# An antibody Fv against a helix-turn-helix domain

Target sequence: MTDKPRLLRQGQAAEYIGVGISTIQRMIASGALPTVQLTPKGWPMIDRHDLDAYIEQRKQAKEIAG

Starting Fv: VH: QVQLQQSGAELMKPGASVKISCKATGYSLTLDFVEWVKQRPGHGLEWIGEINPGFGLINYNEKFKGKATFTADTSSNTAYMQLSSLTSEDSAVYYCARFGDGKTDAFDYWGQGTSVTVSS VL: DIKMTQSPSSMYASLGERVTITCKASQDISNKLSWFQQKPGKSPKTLIYRASTLFDGVPSRFSGSGSGQDYSLTISSLEYEDMGIYYCLQNQSLPPTFGSGTKLEIK

Here is the predicted structure of the unmutated complex.
């Protein structure tokens, strides 16, 4: 069990990976980052594991494409 | 000092394709979005779309899907926009700009512009 | 898409005069508004970001204000070099959208 929340608000997701909130919003808009809608009118949440997976994909894609 | 240097003016025939470059100095393209903007006399400014090479993110304005294609070469710190199937409606000045996410949250530095003229 | 209504479309002003240009967004843009200046034949230059923050190297006679849907750019004392076209831009939502511009001329 981690001491960090799994579901993050957009600002928390931005802090987690060290970017501004606009980058998170653009990741969502492009379809690169899935969201979790806990309530119909609530802000979309981000699963921290999806952020981790995204970063891992970028690390591997850079090595292969390089 | 942050600077965006664009490729030179292009005179094109209808139906051709053109590729415009935007070379960044003073920062790494992988850190921020490169924004592309079209300016025509009498039509104002239009956002074409953006690319963040580090995150592999591309967003197009729906109006320009199929017209514009974005790429980047991180080793030369250069972003590219290709315009396809050119018509006289594509005659414009095209700008690149940096979006300073978490800094300015704005298009803070602009390239000098690239004029594309499509002969009709 | 968020529509930006910029006014006036053009204006004449005297040297030393206080000039105000406005932009109204069709919805709340949470101060994610910037102003830039474009002189003939030149690229845009950023003046103000986040509604009210002056960009580096921009003279202090420029200021921005507003919140929500309503924003203003003010030039406290007009100088000859301030002639040009002024645009606002919202960056709250994709697509980012521009105001139609305000042409500022010295009479």
């Amino acid at each position: 069990m981690t001491d960090k929340p799994r579901l993050l608000r957009q600002g928390q997701a931005a802090e987690y990976i060290g970017v501004g909130i606009s980058t998170i919003q653009r990741m969502i808009a492009s379809g690169a980052l899935p969201t979790v809608q806990l309530t119909p009118k609530g802000w979309p949440m981000i699963d921290r594991h999806d952020l981790d997976a995204y970063i891992e994909q970028r690390k591997q894609a850079k090595e292969i494409a390089g | 000092q942050v600077q965006l240097q664009q490729s030179g003016a292009e005179l094109m025939k209808p139906g051709a394709s053109v590729k415009i470059s935007c070379k960044a100095t003073g920062y790494s393209l992988t850190l921020d979005f490169v924004e592309w903007v079209k300016q025509r006399p009498g039509h104002g400014l239009e956002w074409i779309g953006e690319i963040n090479p580090g995150f592999g993110l591309i967003n197009y304005n729906e109006k320009f899907k199929g017209k514009a294609t974005f790429t980047a070469d991180t080793s030369s710190n250069t972003a590219y926009m290709q315009l396809s199937s050119l018509t006289s409606e594509d005659s414009a000045v095209y700008y690149c700009a940096r979006f300073g996410d978490g800094k300015t949250d704005a298009f803070d530095y602009w390239g000098q512009g690239t004029s594309v003229t499509v002969s009709s | 898409d968020i529509k930006m209504t910029q006014s006036p479309s053009s204006m004449y002003a005297s040297l030393g005069e206080r000039v105000t240009i406005t932009c109204k967004a069709s919805q709340d843009i949470s101060n994610k508004l910037s102003w830039f200046q474009q002189k003939p034949g030149k690229s845009p230059k950023t003046l103000i970001y986040r509604a009210s923050t002056l960009f580096d190297g921009v003279p202090s006679r420029f200021s921005g204000s507003g919140s929500g849907q309503d924003y203003s750019l003010t030039i406290s004392s007009l100088e000859y070099e301030d002639m040009g076209i002024y645009y606002c831009l919202q960056n709250q939502s994709l697509p980012p959208t521009f105001g139609s511009g305000t042409k500022l001329e010295i009479k």

The target is a helix-turn-helix DNA binding domain protein from an unclassified Zitchvirus. The site comprises a loop at Gly18 to Gly20, the helix running through Ser22, Thr23, Arg26, Met27 and Ser30, and another helix bearing Tyr54 and Arg58. All structures here are predictions, and every outcome is scored from them rather than measured.

Binder residues are marked HC (heavy chain) or LC (light chain) and numbered sequentially along each chain; unmarked residues are the target's. Each design is built on, and compared with, the best so far, called the template.

## The three heavy-chain loops and CDR-L3

The first design combines HC p.Pro53Leu, HC p.Leu57Tyr, HC p.Asp101Thr and LC p.Leu94Phe, and is inferior by the score. In the template, HC Asp101 hydrogen-bonds to the Thr23 side chain and the backbone of Gly20, Ser22 and Thr23, where a helix's first turn suits a carboxylate. The other three positions contact Arg58, Met27 and Arg26. The variant has no reliable pose, so the loss cannot be localized.

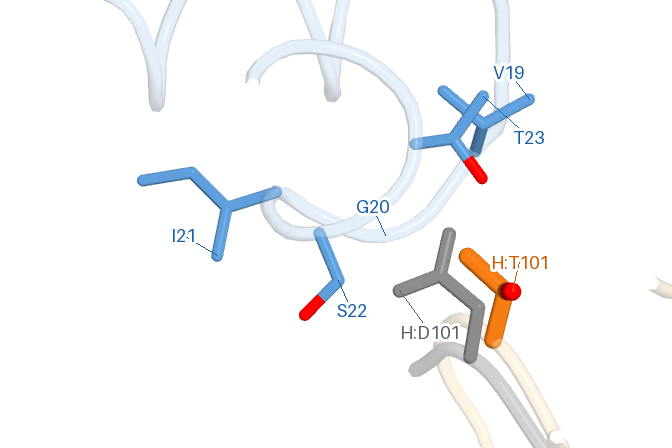
HC p.Asp101Thr overlaid on the template's pose near Gly20 to Thr23, with the old side chain gray, the new one orange and the target blue. The close-ups each come from a single predicted structure, whose polar contacts are dashed; the text follows the consensus of the predictions, so the two can differ.

HC p.Ile58Leu leaves the score essentially unchanged and is not retained. Either isomer only grazes Ser30.

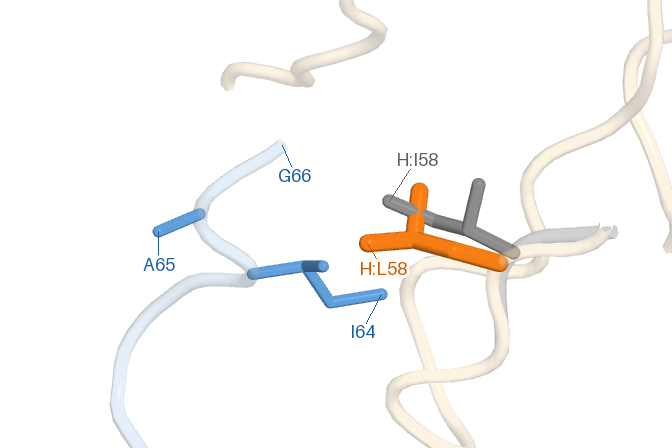
HC p.Ile58Leu with Ile64, Ala65 and Gly66.

Together, HC p.Phe33Tyr, HC p.Phe55Met, HC p.Leu57Tyr and LC p.Leu94Ile are expected to reduce affinity sharply. The template's HC Phe33 lies against Thr23 and Arg26, and HC Phe55 against Ile17, Val19, Thr23 and Tyr54. Reshaping several hydrophobic contacts at once may spoil the fit, but the model is too uncertain to show how.

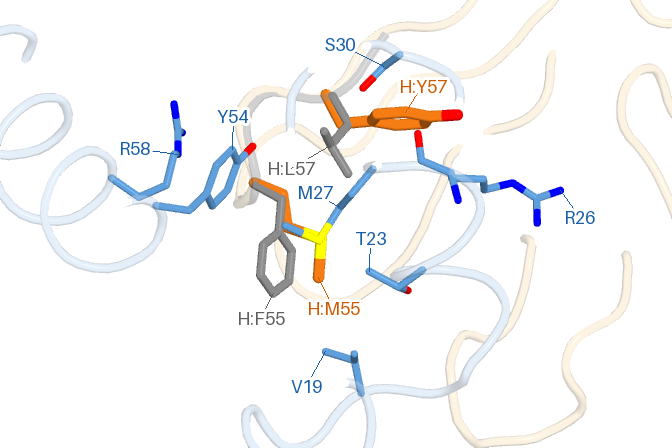
HC p.Phe55Met and HC p.Leu57Tyr overlaid near Thr23, Met27 and Tyr54.

A design carrying HC p.Pro53Phe, HC p.Leu57Ser, HC p.Asp101Asn and LC p.Leu94Asp is far inferior by the score and finds no dependable placement. It removes the charge at the start of the helix and makes polar the two leucines that cover Met27 and Arg26. Any of these could be costly.

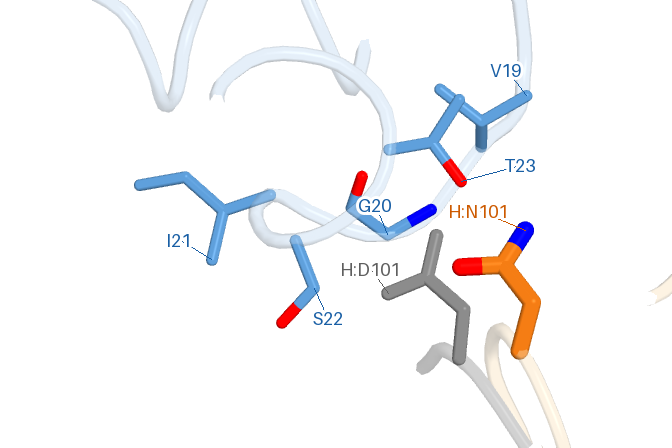
HC p.Asp101Asn overlaid near Gly20, Ser22 and Thr23.

With HC p.Phe55Ile alone, predicted affinity holds about level, and the template stands. Isoleucine keeps the main-chain hydrogen bond to Tyr54 but trades the ring's contacts for one with Met27. Elsewhere, gains include a salt bridge from HC Glu35 to Arg26 and a hydrogen bond from HC Asp105 to Ser22, while losses include the bond from HC Gly54 to Arg58. An aromatic ring appears dispensable here.

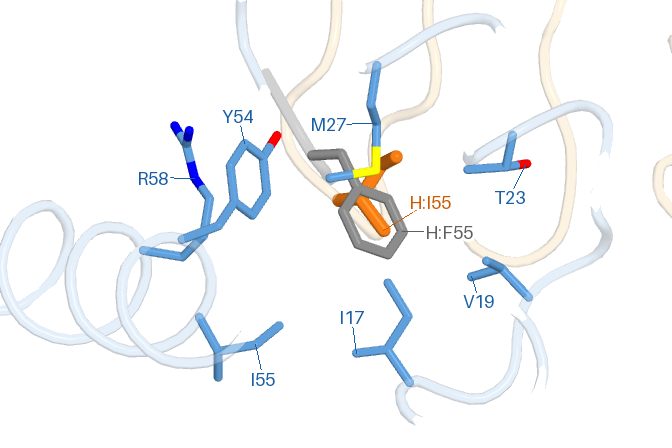
HC p.Phe55Ile among Val19, Met27 and Tyr54.

The swaps HC p.Phe33Gln, HC p.Gly54Glu, HC p.Asp101Glu and LC p.Asn91Glu are expected to reduce affinity greatly, and the pose becomes uncertain. Acids might seem suited to Arg26 and Arg58. However, this design also removes the ring against Arg26, lengthens the carboxylate near Thr23 and replaces a glycine whose backbone bonds to Arg58.

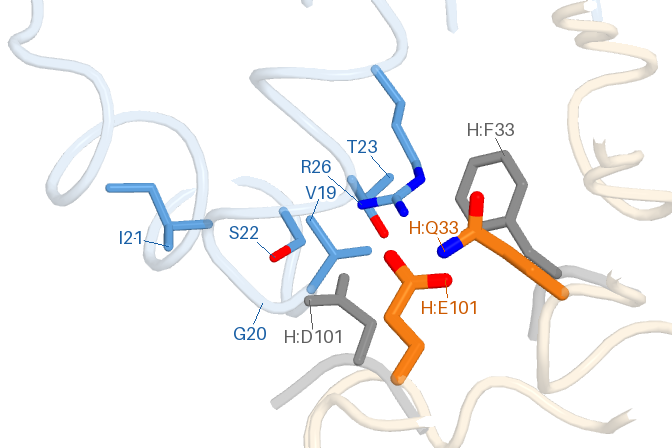
HC p.Asp101Glu and HC p.Phe33Gln overlaid near Ser22, Thr23 and Arg26.

## CDR-H2 and its neighbors, from Met27 to Arg58

Pairing HC p.Leu57Val with LC p.Thr53Asn is superior by the score, and both swaps enter the template. Valine rests on Met27 as leucine does, while LC position 53 has no consistent target contact in either form. HC Asn59 gains a hydrogen bond to the Arg26 backbone, and LC Asn91 loses its bond to that residue. The smaller valine may let CDR-H2 settle closer, although neither swap is tested alone.

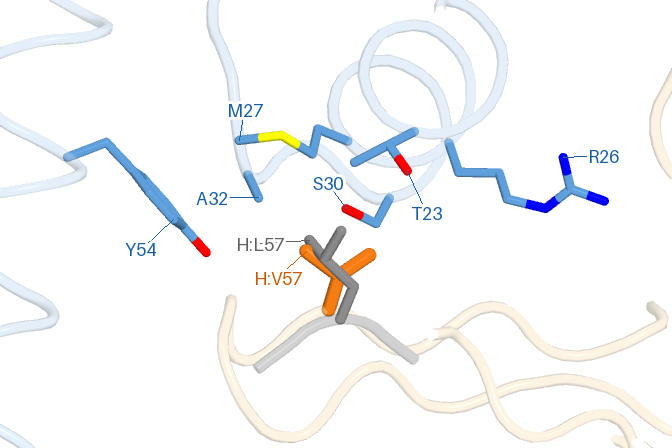
HC p.Leu57Val beside Arg26, Met27 and Ser30.

HC p.Phe55Leu is expected to enhance affinity and is carried forward. Leucine gives up the ring's packing, which in this template includes Met27, but its backbone now bonds to Arg58 as well as Tyr54. HC Asp101 loses its bond to the Ser22 backbone. The smaller side chain may improve main-chain alignment, though the contacts explain the gain only partly.

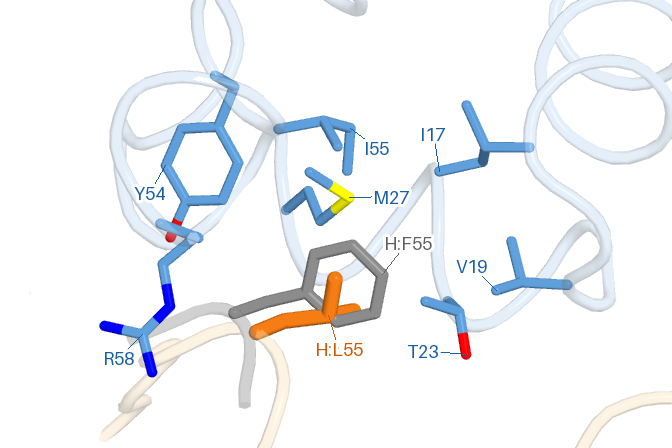
HC p.Phe55Leu with Met27, Tyr54 and Arg58.

Introducing HC p.Phe33Ile, HC p.Leu55Asp, HC p.Gly56Lys and HC p.Phe99Tyr gives a far inferior score and no trustworthy pose. Both phenylalanines that flank Arg26 are altered, a charge enters the hydrophobic patch by Tyr54, and lysine replaces a glycine close to the positive Arg58. Their separate effects are unknown.

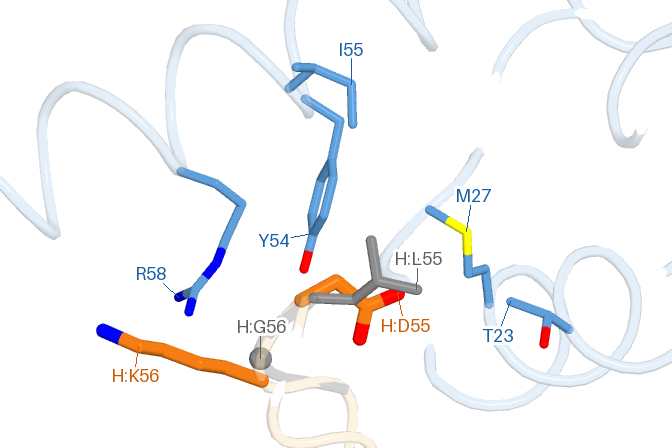
HC p.Leu55Asp and HC p.Gly56Lys overlaid near Tyr54 and Arg58.

On the current template, HC p.Ile58Leu is neutral by the score and is set aside. Contact with Ser30 remains marginal.

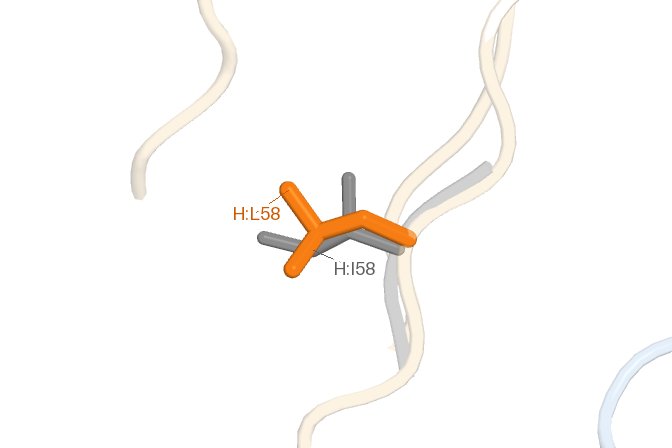
HC p.Ile58Leu, with no target residue near enough to draw.

A design with HC p.Gly54Asn, HC p.Gly56Glu, HC p.Asn59Ile and LC p.Pro96Val is expected to reduce affinity markedly, and its placement is unresolved. Isoleucine cannot make the side-chain hydrogen bonds of HC Asn59 to the backbone of Arg26 and Ser30. Replacing both glycines may also strain the turn facing Arg58.

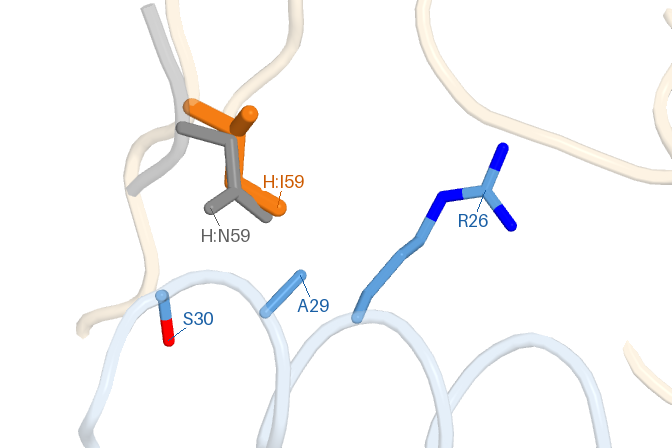
HC p.Asn59Ile near Arg26, Ala29 and Ser30.

## Around Val19 and Arg26

The combination of HC p.Asn52His, HC p.Ile58Leu, HC p.Gly102Leu and LC p.Pro96Glu is superior by the score and becomes the template. HC Leu102 packs against Val19, where glycine only brushes Gly20. LC Glu96 turns a marginal contact with Arg26 into a salt bridge. HC His52 just reaches Thr23, and HC Leu58 stays peripheral. Meanwhile HC Leu55 gains packing on Tyr54, and HC Asp101 loses its Gly20 packing and its bond to the Thr23 backbone. The leucine on Val19 and the salt bridge are plausible sources of the gain, but neither is isolated.

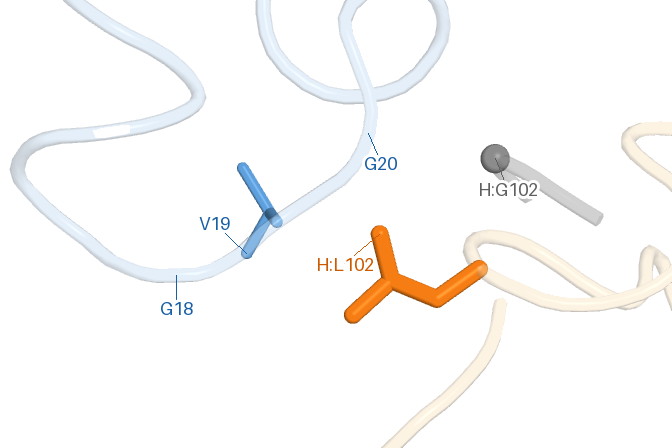
HC p.Gly102Leu beside Gly18, Val19 and Gly20.

Reverting four positions with HC p.Val57Leu, HC p.Leu58Ile, HC p.Leu102Gly and LC p.Glu96Pro is expected to reduce affinity substantially. The Val19 packing and the added salt bridge disappear, and the return of the two HC Asp101 contacts does not compensate. HC His52 remains, so it cannot sustain the gain in this setting. Because HC position 58 is neutral when changed alone, the loss probably lies among the other three swaps.

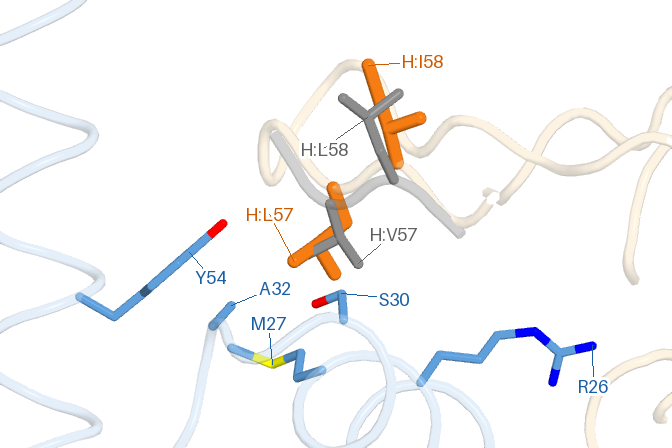
HC p.Val57Leu and HC p.Leu58Ile near Met27 and Ser30.

## CDR-H1 and the Tyr54 patch

HC p.Thr30Val makes no appreciable difference to predicted affinity and is not kept. Neither side chain engages the target consistently.

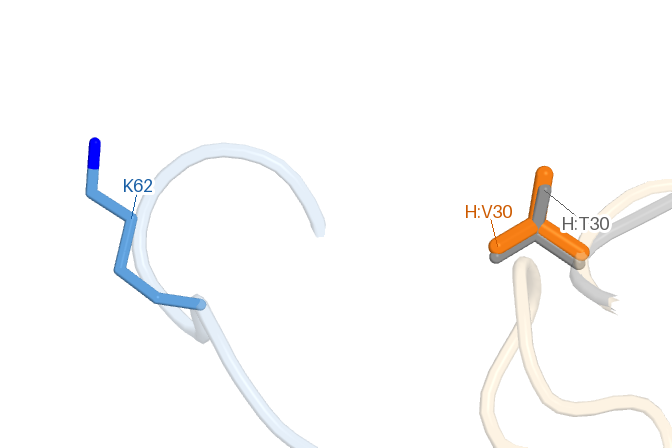
HC p.Thr30Val with Lys62.

HC p.Leu55Tyr is far inferior by the score, and this single swap leaves the pose undefined. The template's leucine packs on Tyr54 while its backbone bonds to Tyr54 and Arg58. Since phenylalanine fits in earlier templates, a ring alone is an unlikely explanation. The hydroxyl may be unwelcome in this hydrophobic patch, or the revised interface may leave less room.

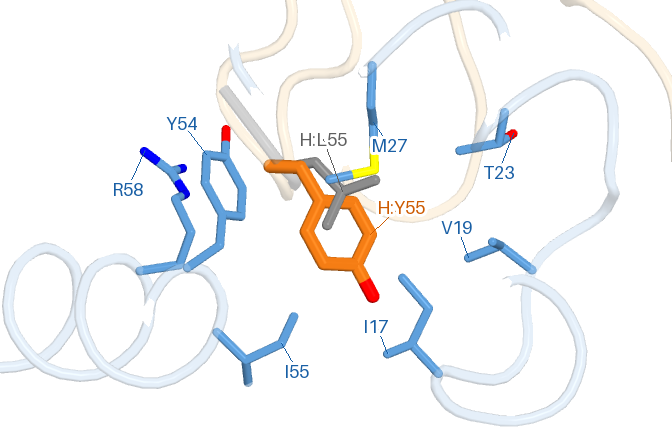
HC p.Leu55Tyr overlaid among Val19, Met27, Tyr54 and Arg58.

HC p.Leu55Arg with LC p.Leu94Met is expected to reduce affinity severely, again without a credible pose. Arginine would bring positive charge into the same patch, close to Arg58, while methionine alters the packing on Arg26. The arginine is the likelier cause, though the pair is not separated.

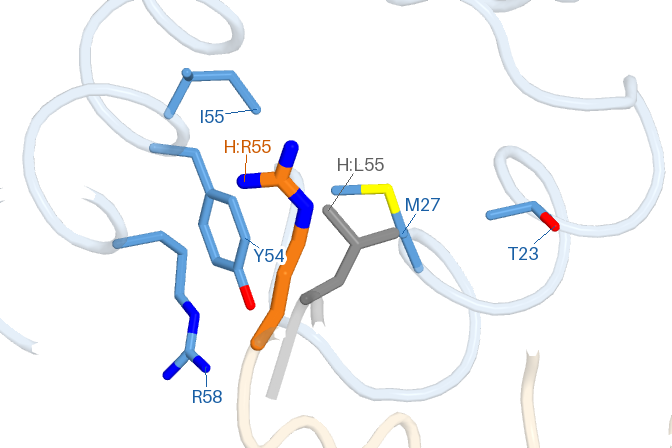
HC p.Leu55Arg overlaid near Met27, Tyr54 and Arg58.

## What the target asks of a binder

The best design carries HC His52, Leu55, Val57, Leu58 and Leu102 with LC Asn53 and Glu96. It is far superior to the start by the score, and its interface is predicted with confidence.

Final Fv: VH: QVQLQQSGAELMKPGASVKISCKATGYSLTLDFVEWVKQRPGHGLEWIGEIHPGLGVLNYNEKFKGKATFTADTSSNTAYMQLSSLTSEDSAVYYCARFGDLKTDAFDYWGQGTSVTVSS VL: DIKMTQSPSSMYASLGERVTITCKASQDISNKLSWFQQKPGKSPKTLIYRASNLFDGVPSRFSGSGSGQDYSLTISSLEYEDMGIYYCLQNQSLPETFGSGTKLEIK

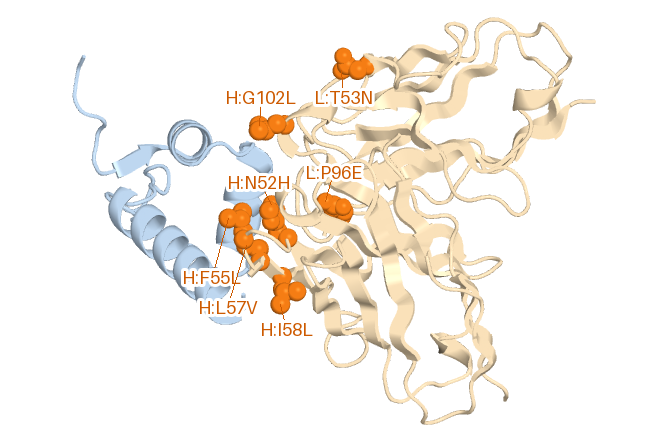
The final complex, with the target pale blue, the binder pale orange and the changed side chains as orange spheres.

The predictions favor enclosing Arg26 with both charge and nonpolar surface. HC Glu35, HC Glu50 and LC Glu96 form salt bridges to it, while HC Phe33, HC Phe99 and LC Leu94 pack against it. Along the same helix, short polar side chains supply hydrogen bonds: HC Asp101 to Thr23 and the Gly20 backbone, HC Asp105 to Ser22, and HC Asn59 to the backbone of Arg26 and Ser30.

The modelled hydrophobic surfaces suit aliphatic side chains, with HC Leu55 on Tyr54, HC Val57 on Met27 and HC Leu102 on Val19. Of these, only HC Leu55 is supported by a single swap. The backbone of HC Pro53, Gly54 and Leu55 holds Arg58, which argues for preserving that turn.

The predictions disfavor tyrosine at HC position 55 and, less certainly, charged residues there. Designs that replace HC Phe33, HC Asp101 or the CDR-H2 glycines all score worse, though always alongside other swaps. Conservative changes at HC positions 30 and 58 offer no predicted benefit.